# Mutating a minibinder against a DUF7768 protein

The target is a DUF7768 domain-containing protein from Oscillospiraceae.

Target sequence: MNKNILMSSFEAEMTMKLLNYNRTFRKAYICSPLKAPTVNEFFKNIELARCYVNYATEHMCVYGKAPHAVLPTILGDNSPAERALALEFGLKLLEQCDILYVCGNRISEGMKGEIGKAASLGMPIVVFDEELFVTVKKIATANGAPKQQVSLDLKHTALSSVDPDSFIDRMVSADD

Starting 66-residue minibinder: MDYRLKEAIREIIELLEEDFPGIPKIPFKIEDINEDDYPEVLKELKKVMKEYLENSKKEDEERKTN

Predicted structure:
Amino acid sequence: MNKNILMSSFEAEMTMKLLNYNRTFRKAYICSPLKAPTVNEFFKNIELARCYVNYATEHMCVYGKAPHAVLPTILGDNSPAERALALEFGLKLLEQCDILYVCGNRISEGMKGEIGKAASLGMPIVVFDEELFVTVKKIATANGAPKQQVSLDLKHTALSSVDPDSFIDRMVSADD
Amino acid sequence: MDYRLKEAIREIIELLEEDFPGIPKIPFKIEDINEDDYPEVLKELKKVMKEYLENSKKEDEERKTN
């Protein structure tokens, strides 16, 4: 039946990605840095957030969500009302997610808020950088989470990378 | 430049429609938008987002009073 469809391997891969975005996957909120001292670092953080979404969606059977990679590109960071709007929408999306993924290699103030919110919601929290694990547990327990609500995943440490070029692999670097 | 802004608008629309149940209807389609429309489009998107948050706040307060 579908064997007669003439598609490139890229087109077939894209079709499978769309099929995998059905609602059988858990929603994973991507918690990663955004604000930065320079415009270049700010946009690098947005690019990294998109990389984390793509990796999680491709390799971890989740539907990755990163509103901080989308909303701040058109909402002015220099407008307190627009920044508040972006932050409130991020927290509303977090309330609808099933799991929090703490990505990257540092914890910003905004990330502390998201970790604390996930903790209070009873949401599982996964860390991918061994150096952050104790800090994330401390934030979560301060917000009422038992220590077991936070876990360390050393199989998918690609989500701790801060180099967008490390995600330009046509094949998955991580095995199942 | 304008291509990147259009893609950002597309991503915002997709985020709002896919992940925020009860979002007010967005009164345009990205395919129908020209460069001259972008200021009004951004204004409308921010209006939709603000309305959603106000509606959500009312619903939360009603639940607390019950």

Every structure and outcome here is computed rather than measured, with each effect inferred by comparing predicted interfaces.

## Step 1: Glu11Ile and Ile12Leu

In the binder's first helix, Glu11 forms a salt bridge with target Arg50, and Ile12 rests against target Val70, Leu71 and Ile74. Is the binder improved by Glu11Ile with Ile12Leu?

It appears not; predicted binding is about the same, so the starting design remains the parent sequence. Ile11 lies against Arg50 and Val70, while Leu12 keeps only Ile74. New nonpolar contact may offset the lost salt bridge.

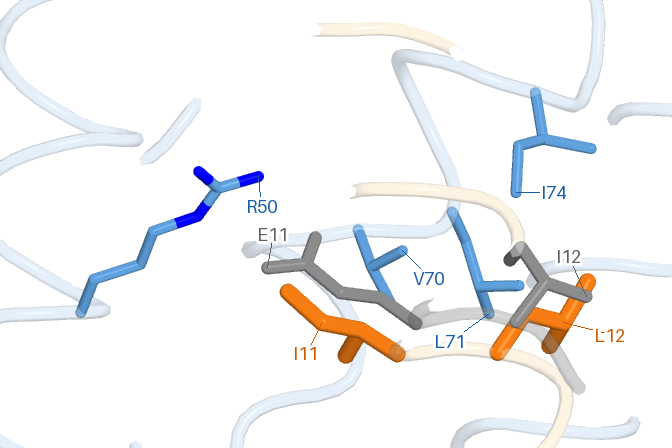
Glu11Ile and Ile12Leu beside target Arg50, Val70, Leu71 and Ile74, with old side chains gray, new ones orange and target residues blue. Throughout, dashed lines are the polar contacts of just the one model drawn; the description keeps to bonds found in a majority of the models.

## Step 2: Leu15Ile and Leu53Ala

Binder Leu15, in the first helix, touches target Leu71, and Leu53, in the second, meets target Leu85, Glu88 and Phe89. Do Leu15Ile and Leu53Ala improve or worsen binding?

They worsen it, by prediction, and are dropped. Ile15 trades Leu71 for target Leu93, and Ala53 only grazes Leu85 and Glu88. A methyl group probably leaves this largely hydrophobic surface poorly covered, though either mutation could be responsible.

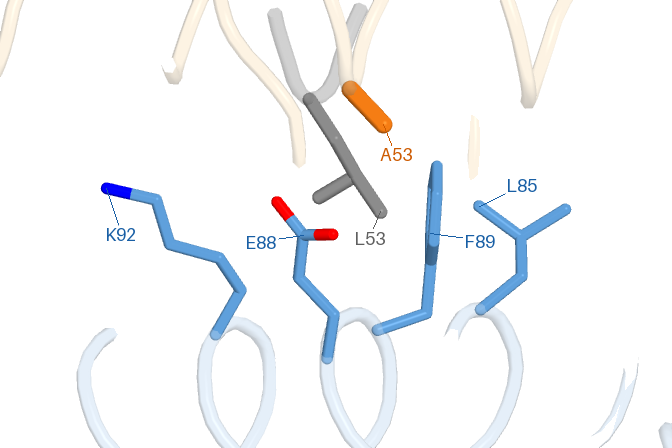
Leu53Ala beside target Leu85, Glu88, Phe89 and Lys92.

## Step 3: Ile13Tyr and Leu15Met

Binder Ile13 has no lasting contact with the target, while nearby Leu15 touches target Leu71. What should we expect from Ile13Tyr with Leu15Met?

Probably unchanged binding, so the parent sequence stays. Tyr13 also finds no partner. The longer, flexible Met15 reaches target Pro67 as well as Leu71, but that brings no evident gain in this pairing.

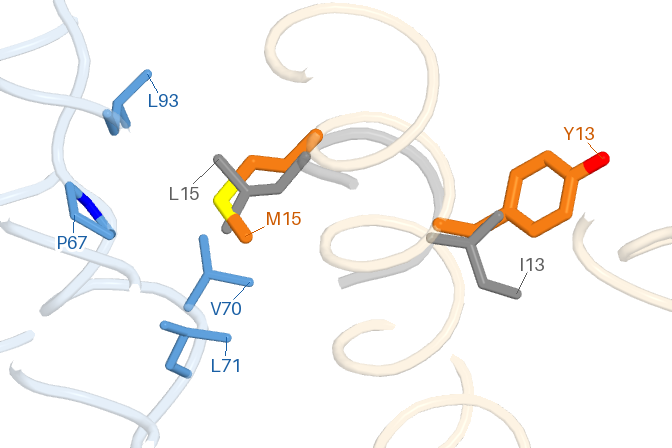
Leu15Met and Ile13Tyr, shown with target Pro67, Val70, Leu71 and Leu93.

## Step 4: Leu45Phe and Asp60Lys

On the binder's second helix, Leu45 brushes target Ile74, and Asp60 forms a salt bridge with target Lys92. Do Leu45Phe and Asp60Lys disrupt the association?

No, it looks unaffected in the prediction, and neither is kept. Phe45 settles against Ile74, while Lys60 has no stable partner. Either the gain and loss cancel, or neither contact matters much.

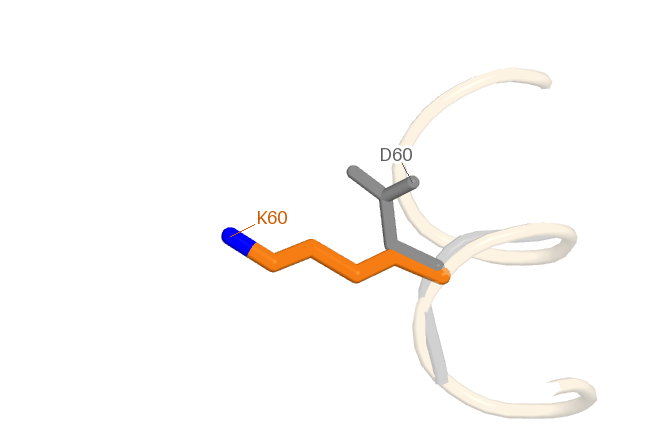
Asp60Lys, with the old binder laid onto the new pose and no target residue near enough to draw.

## Step 5: Glu11Thr and Pro21Asp

Binder Glu11 pairs with target Arg50, and Pro21, in the loop after the first helix, just reaches target Gln96. Do Glu11Thr and Pro21Asp weaken binding?

Yes, they are predicted to, and both are discarded. Thr11 touches only target Val70, and Asp21 makes no steady contact. Unlike isoleucine earlier, threonine leaves Arg50 altogether, which may be the cost; removing proline could also loosen the loop.

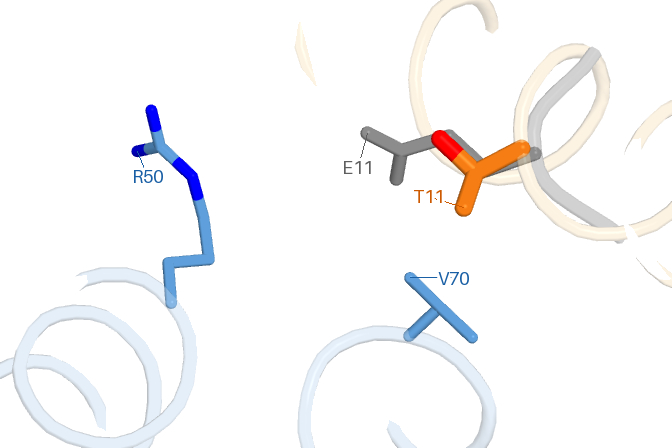
Glu11Thr beside target Arg50 and Val70.

## Step 6: Ile12Leu and Glu18Asp

Binder Ile12 contacts target Val70, Leu71 and Ile74, while Glu18, late in the same helix, forms a salt bridge with Lys65 on a target strand. After Ile12Leu and Glu18Asp, does the binder bind more or less avidly?

Apparently neither; modelled binding holds level, and the parent sequence stands. Leu12 retains Val70 and Ile74, and Asp18 still pairs with Lys65. Both swaps preserve the side chain's character, which may explain the tolerance.

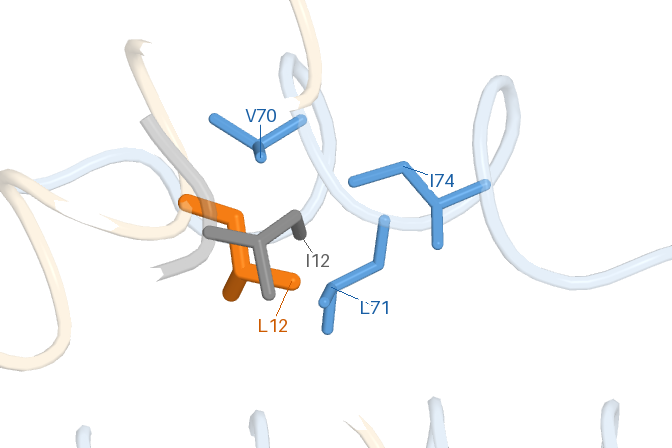
Ile12Leu beside target Val70, Leu71 and Ile74.

## Step 7: Leu15Met and Leu16Met

The binder's neighboring Leu15 and Leu16 lie against target Leu71 and Phe89, respectively. Is the binder improved by Leu15Met with Leu16Met?

It appears so; predicted binding improves, and this becomes the parent sequence. Met15 spans target Pro67, Leu71 and Phe89, Met16 keeps Phe89, and binder Pro21 now rests on target Gln96. Flexible methionines may fit this hydrophobic patch more closely. Leu15Met brought no gain alongside Ile13Tyr, and Leu16Met has not been tried alone, so the credit goes to the pair.

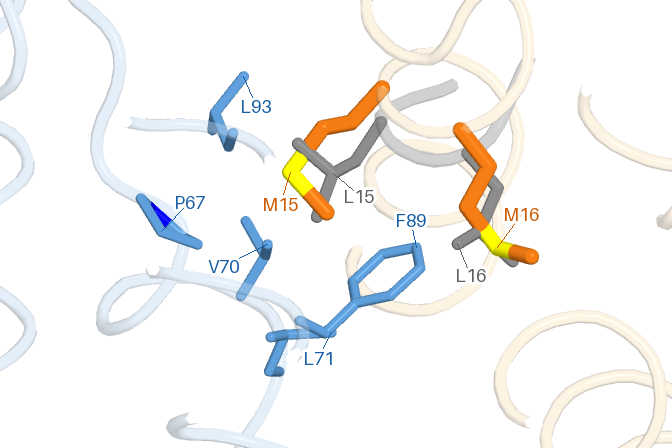
Leu15Met and Leu16Met among target Pro67, Val70, Leu71, Phe89 and Leu93.

## Step 8: Arg63Glu

Binder Arg63, near the end of the second helix, has no consistent target contact. Does Arg63Glu improve or worsen binding?

Neither; the prediction looks neutral, and arginine stays. Glu63 is equally unengaged, so the reversed charge is probably too remote to matter.

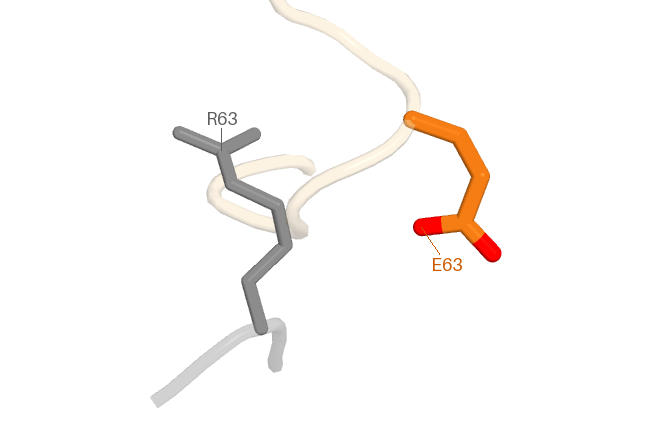
Arg63Glu, with the old binder laid onto the new pose and no target residue within drawing range.

## Step 9: Lys46Ala

In the parent sequence, Lys46 of the second helix hydrogen-bonds to the backbone of target Ile74, lies along Leu75 and forms a salt bridge with Glu82. What is the expected outcome of Lys46Ala?

Probably greatly diminished binding, so it is rejected. Ala46 merely brushes target Leu85, and binder Met49 loses touch with Leu75. Lysine seems to do double duty, its carbon chain covering a hydrophobic residue while its charged tip satisfies polar partners. Alanine can do neither.

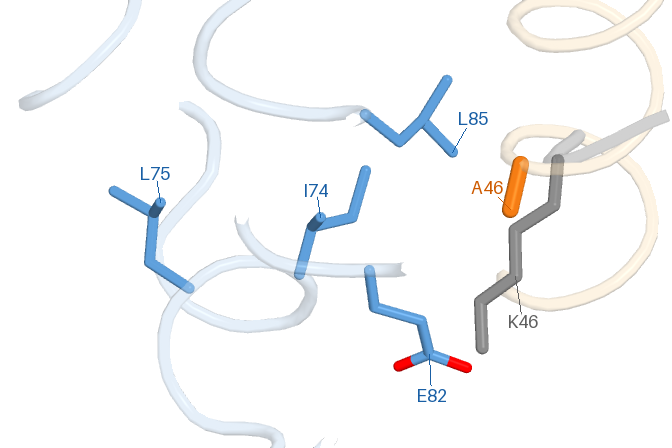
Lys46Ala beside target Ile74, Leu75, Glu82 and Leu85.

## Step 10: Ala8Asp

Binder Ala8, early in the first helix, sits against target Thr73. Does Ala8Asp disrupt the association?

No, association is predicted to improve, and Asp8 joins the parent sequence. It keeps the Thr73 contact, adds a hydrogen bond to it, and forms a salt bridge with target Arg50. The carboxylate appears to exploit polar groups that alanine leaves unused.

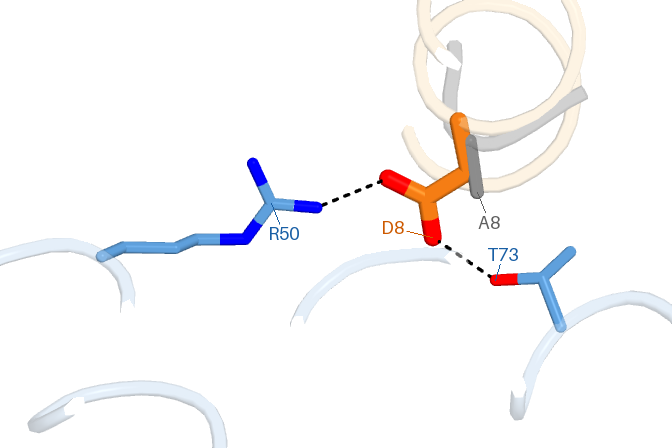
Ala8Asp beside target Arg50 and Thr73.

## Step 11: Glu18Asp

Binder Glu18 still holds its salt bridge to target Lys65. Does Glu18Asp, now on its own, weaken binding?

No, predicted binding looks unaffected, and the parent sequence is retained. This time the shorter Asp18 loses the bridge and only skims target Lys27. That bridge seems dispensable, perhaps because binder Asp19 also pairs with Lys65 in the parent sequence.

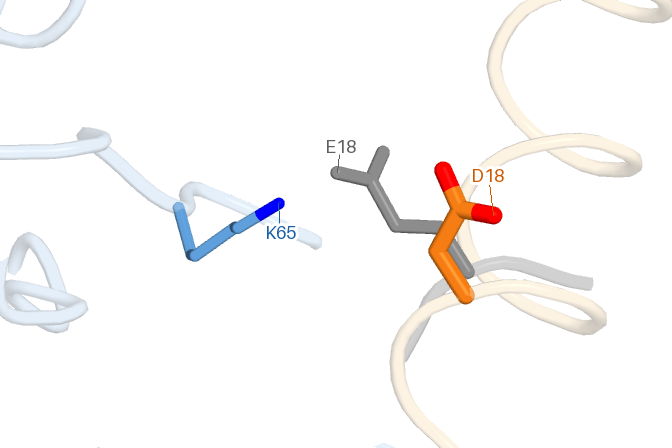
Glu18Asp beside target Lys65.

## Step 12: Glu18Asp and Lys46Trp

Binder Glu18 pairs with target Lys65, while Lys46 engages target Leu75, Glu82 and the Ile74 backbone. After Glu18Asp and Lys46Trp, does the binder bind more or less avidly?

Far less avidly, the prediction says, and the pair is dropped. Asp18 makes a backbone hydrogen bond with target Lys27. Trp46 lies against Leu75, Glu82 and Leu85 but makes neither of lysine's polar bonds. Since Glu18Asp alone was neutral, tryptophan is the likely cause: bulk apparently cannot replace the charged tip.

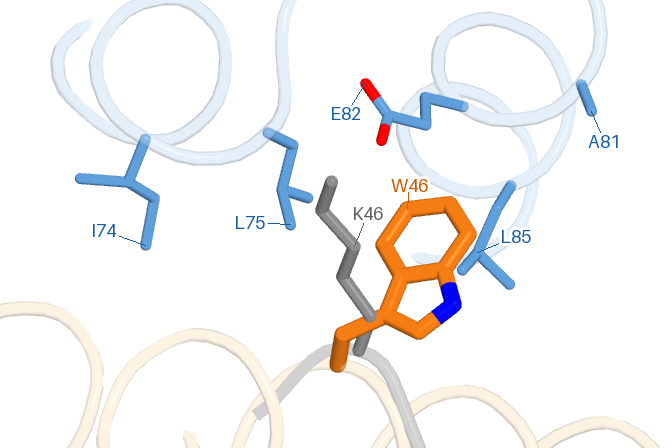
Lys46Trp among target Ile74, Leu75, Ala81, Glu82 and Leu85.

## Step 13: Asp8Gln

Binder Asp8 forms a salt bridge with target Arg50 and a hydrogen bond with Thr73. Is the binder improved by Asp8Gln?

It appears not; computed binding worsens, so aspartate stays. Gln8 still touches and hydrogen-bonds to Thr73, but the salt bridge is gone. With neutral alanine and glutamine both faring worse than aspartate, the negative charge is probably what counts.

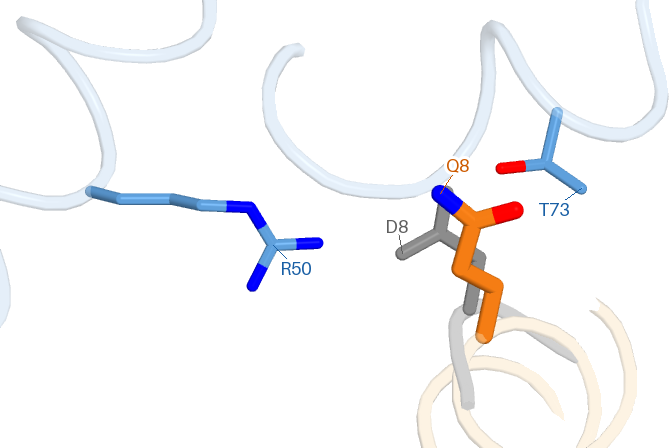
Asp8Gln beside target Arg50 and Thr73.

## Step 14: Glu11Asp and Ile12Leu

Binder Glu11 now touches target Val70 as well as pairing with Arg50, and Ile12 meets Val70, Leu71 and Ile74. Do Glu11Asp and Ile12Leu improve or worsen binding?

They are predicted to worsen it, and neither is adopted. Asp11 keeps only Val70, Leu12 keeps only Ile74, and binder Lys46 loses its hydrogen bond to the Ile74 backbone. Ile12Leu appeared in neutral pairs earlier, so suspicion falls on aspartate being too short to reach Arg50, though this step cannot isolate it.

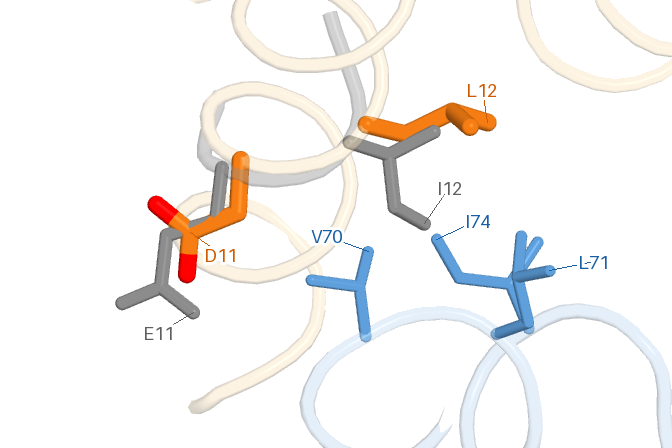
Ile12Leu and Glu11Asp with target Val70, Leu71 and Ile74, the old binder laid onto the new pose.

## Step 15: Asp19Met and Met49Gly

Binder Asp19, at the end of the first helix, forms salt bridges with target Lys27 and Lys65 and touches Leu93. Met49, in the second helix, covers target Leu75, Leu85 and Phe89. What should we expect from Asp19Met with Met49Gly?

Probably much weaker binding, and the parent sequence is kept. The variant cannot be placed reliably on the target, so its contacts are unknown. Methionine removes a charge, while glycine removes a hydrophobic side chain and tends to destabilize helices; either could be to blame.

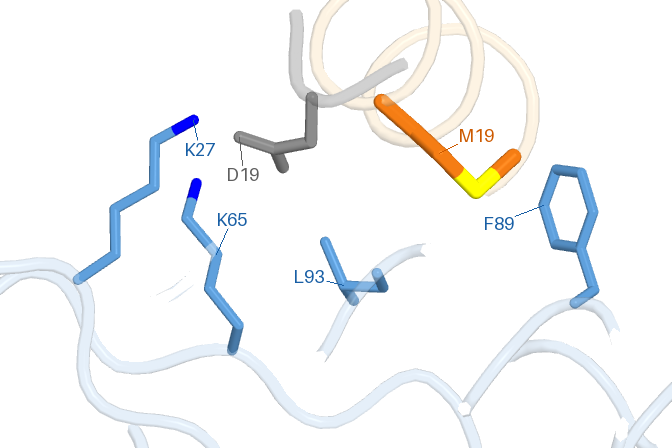
Asp19Met with target Lys27, Lys65, Phe89 and Leu93, the variant laid onto the earlier design's pose.

## Step 16: Leu42Arg and Ser56Ala

On the binder's second helix, Leu42 rests on target Ile74, and Ser56 hydrogen-bonds to target Lys92. Do Leu42Arg and Ser56Ala disrupt the association?

No, the prediction has them promoting it, and both are kept. Arg42 still lies on Ile74, hydrogen-bonds to its backbone in place of binder Lys46, and forms a salt bridge with target Glu82. Ala56 hardly reaches Lys92. Arginine's added bonds are a plausible explanation, but alanine also favors helices, and the two are not tested separately.

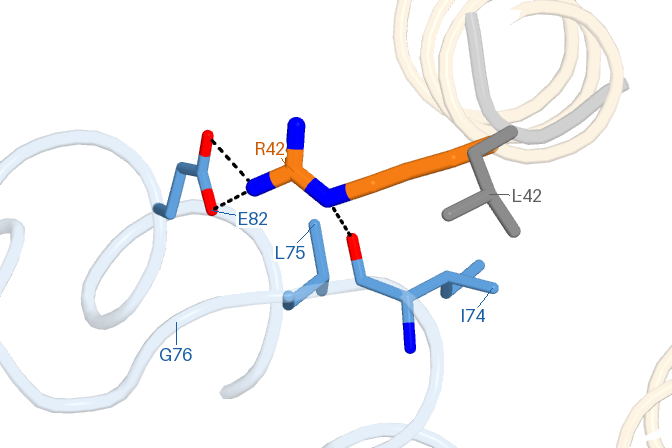
Leu42Arg beside target Ile74, Leu75, Gly76 and Glu82.

## What the target asks of a binder

The best design carries Ala8Asp, Leu15Met, Leu16Met, Leu42Arg and Ser56Ala. It has a confidently modelled interface and is predicted to bind far better than the starting design.

Final sequence: MDYRLKEDIREIIEMMEEDFPGIPKIPFKIEDINEDDYPEVRKELKKVMKEYLENAKKEDEERKTN

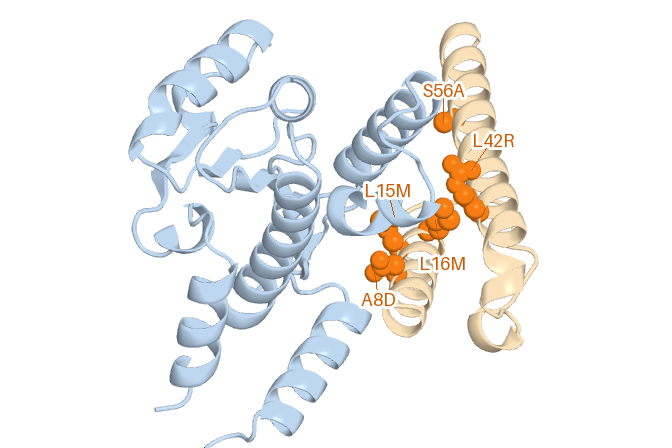
The final complex, with the target pale blue, the binder pale orange and side chains that differ from the start as orange spheres.

The predictions favor a hydrophobic core bordered by matched charges. Binder Ile12, Met15, Met16, Phe20, Met49 and Leu53 cover the surface formed by target Val70, Leu71, Ile74, Leu85, Phe89 and Leu93, with methionines at 15 and 16 favored as a pair.

Around that core, they favor acidic binder residues facing the target's basic ones: Asp8 and the longer Glu11 at Arg50, and Asp19 at Lys27 and Lys65. Target Glu82 and the Ile74 backbone call for long, basic side chains, supplied by binder Arg42 and Lys46. Binder positions 13 and 63, and aspartate at 18, appear to make little difference.

Above all, the predictions argue against replacing Lys46 with a small or aromatic residue, and against removing the charge at binder position 8. Shortening Glu11, Met49 or Leu53, or neutralizing Asp19, also looks risky, although that evidence comes only from paired mutations.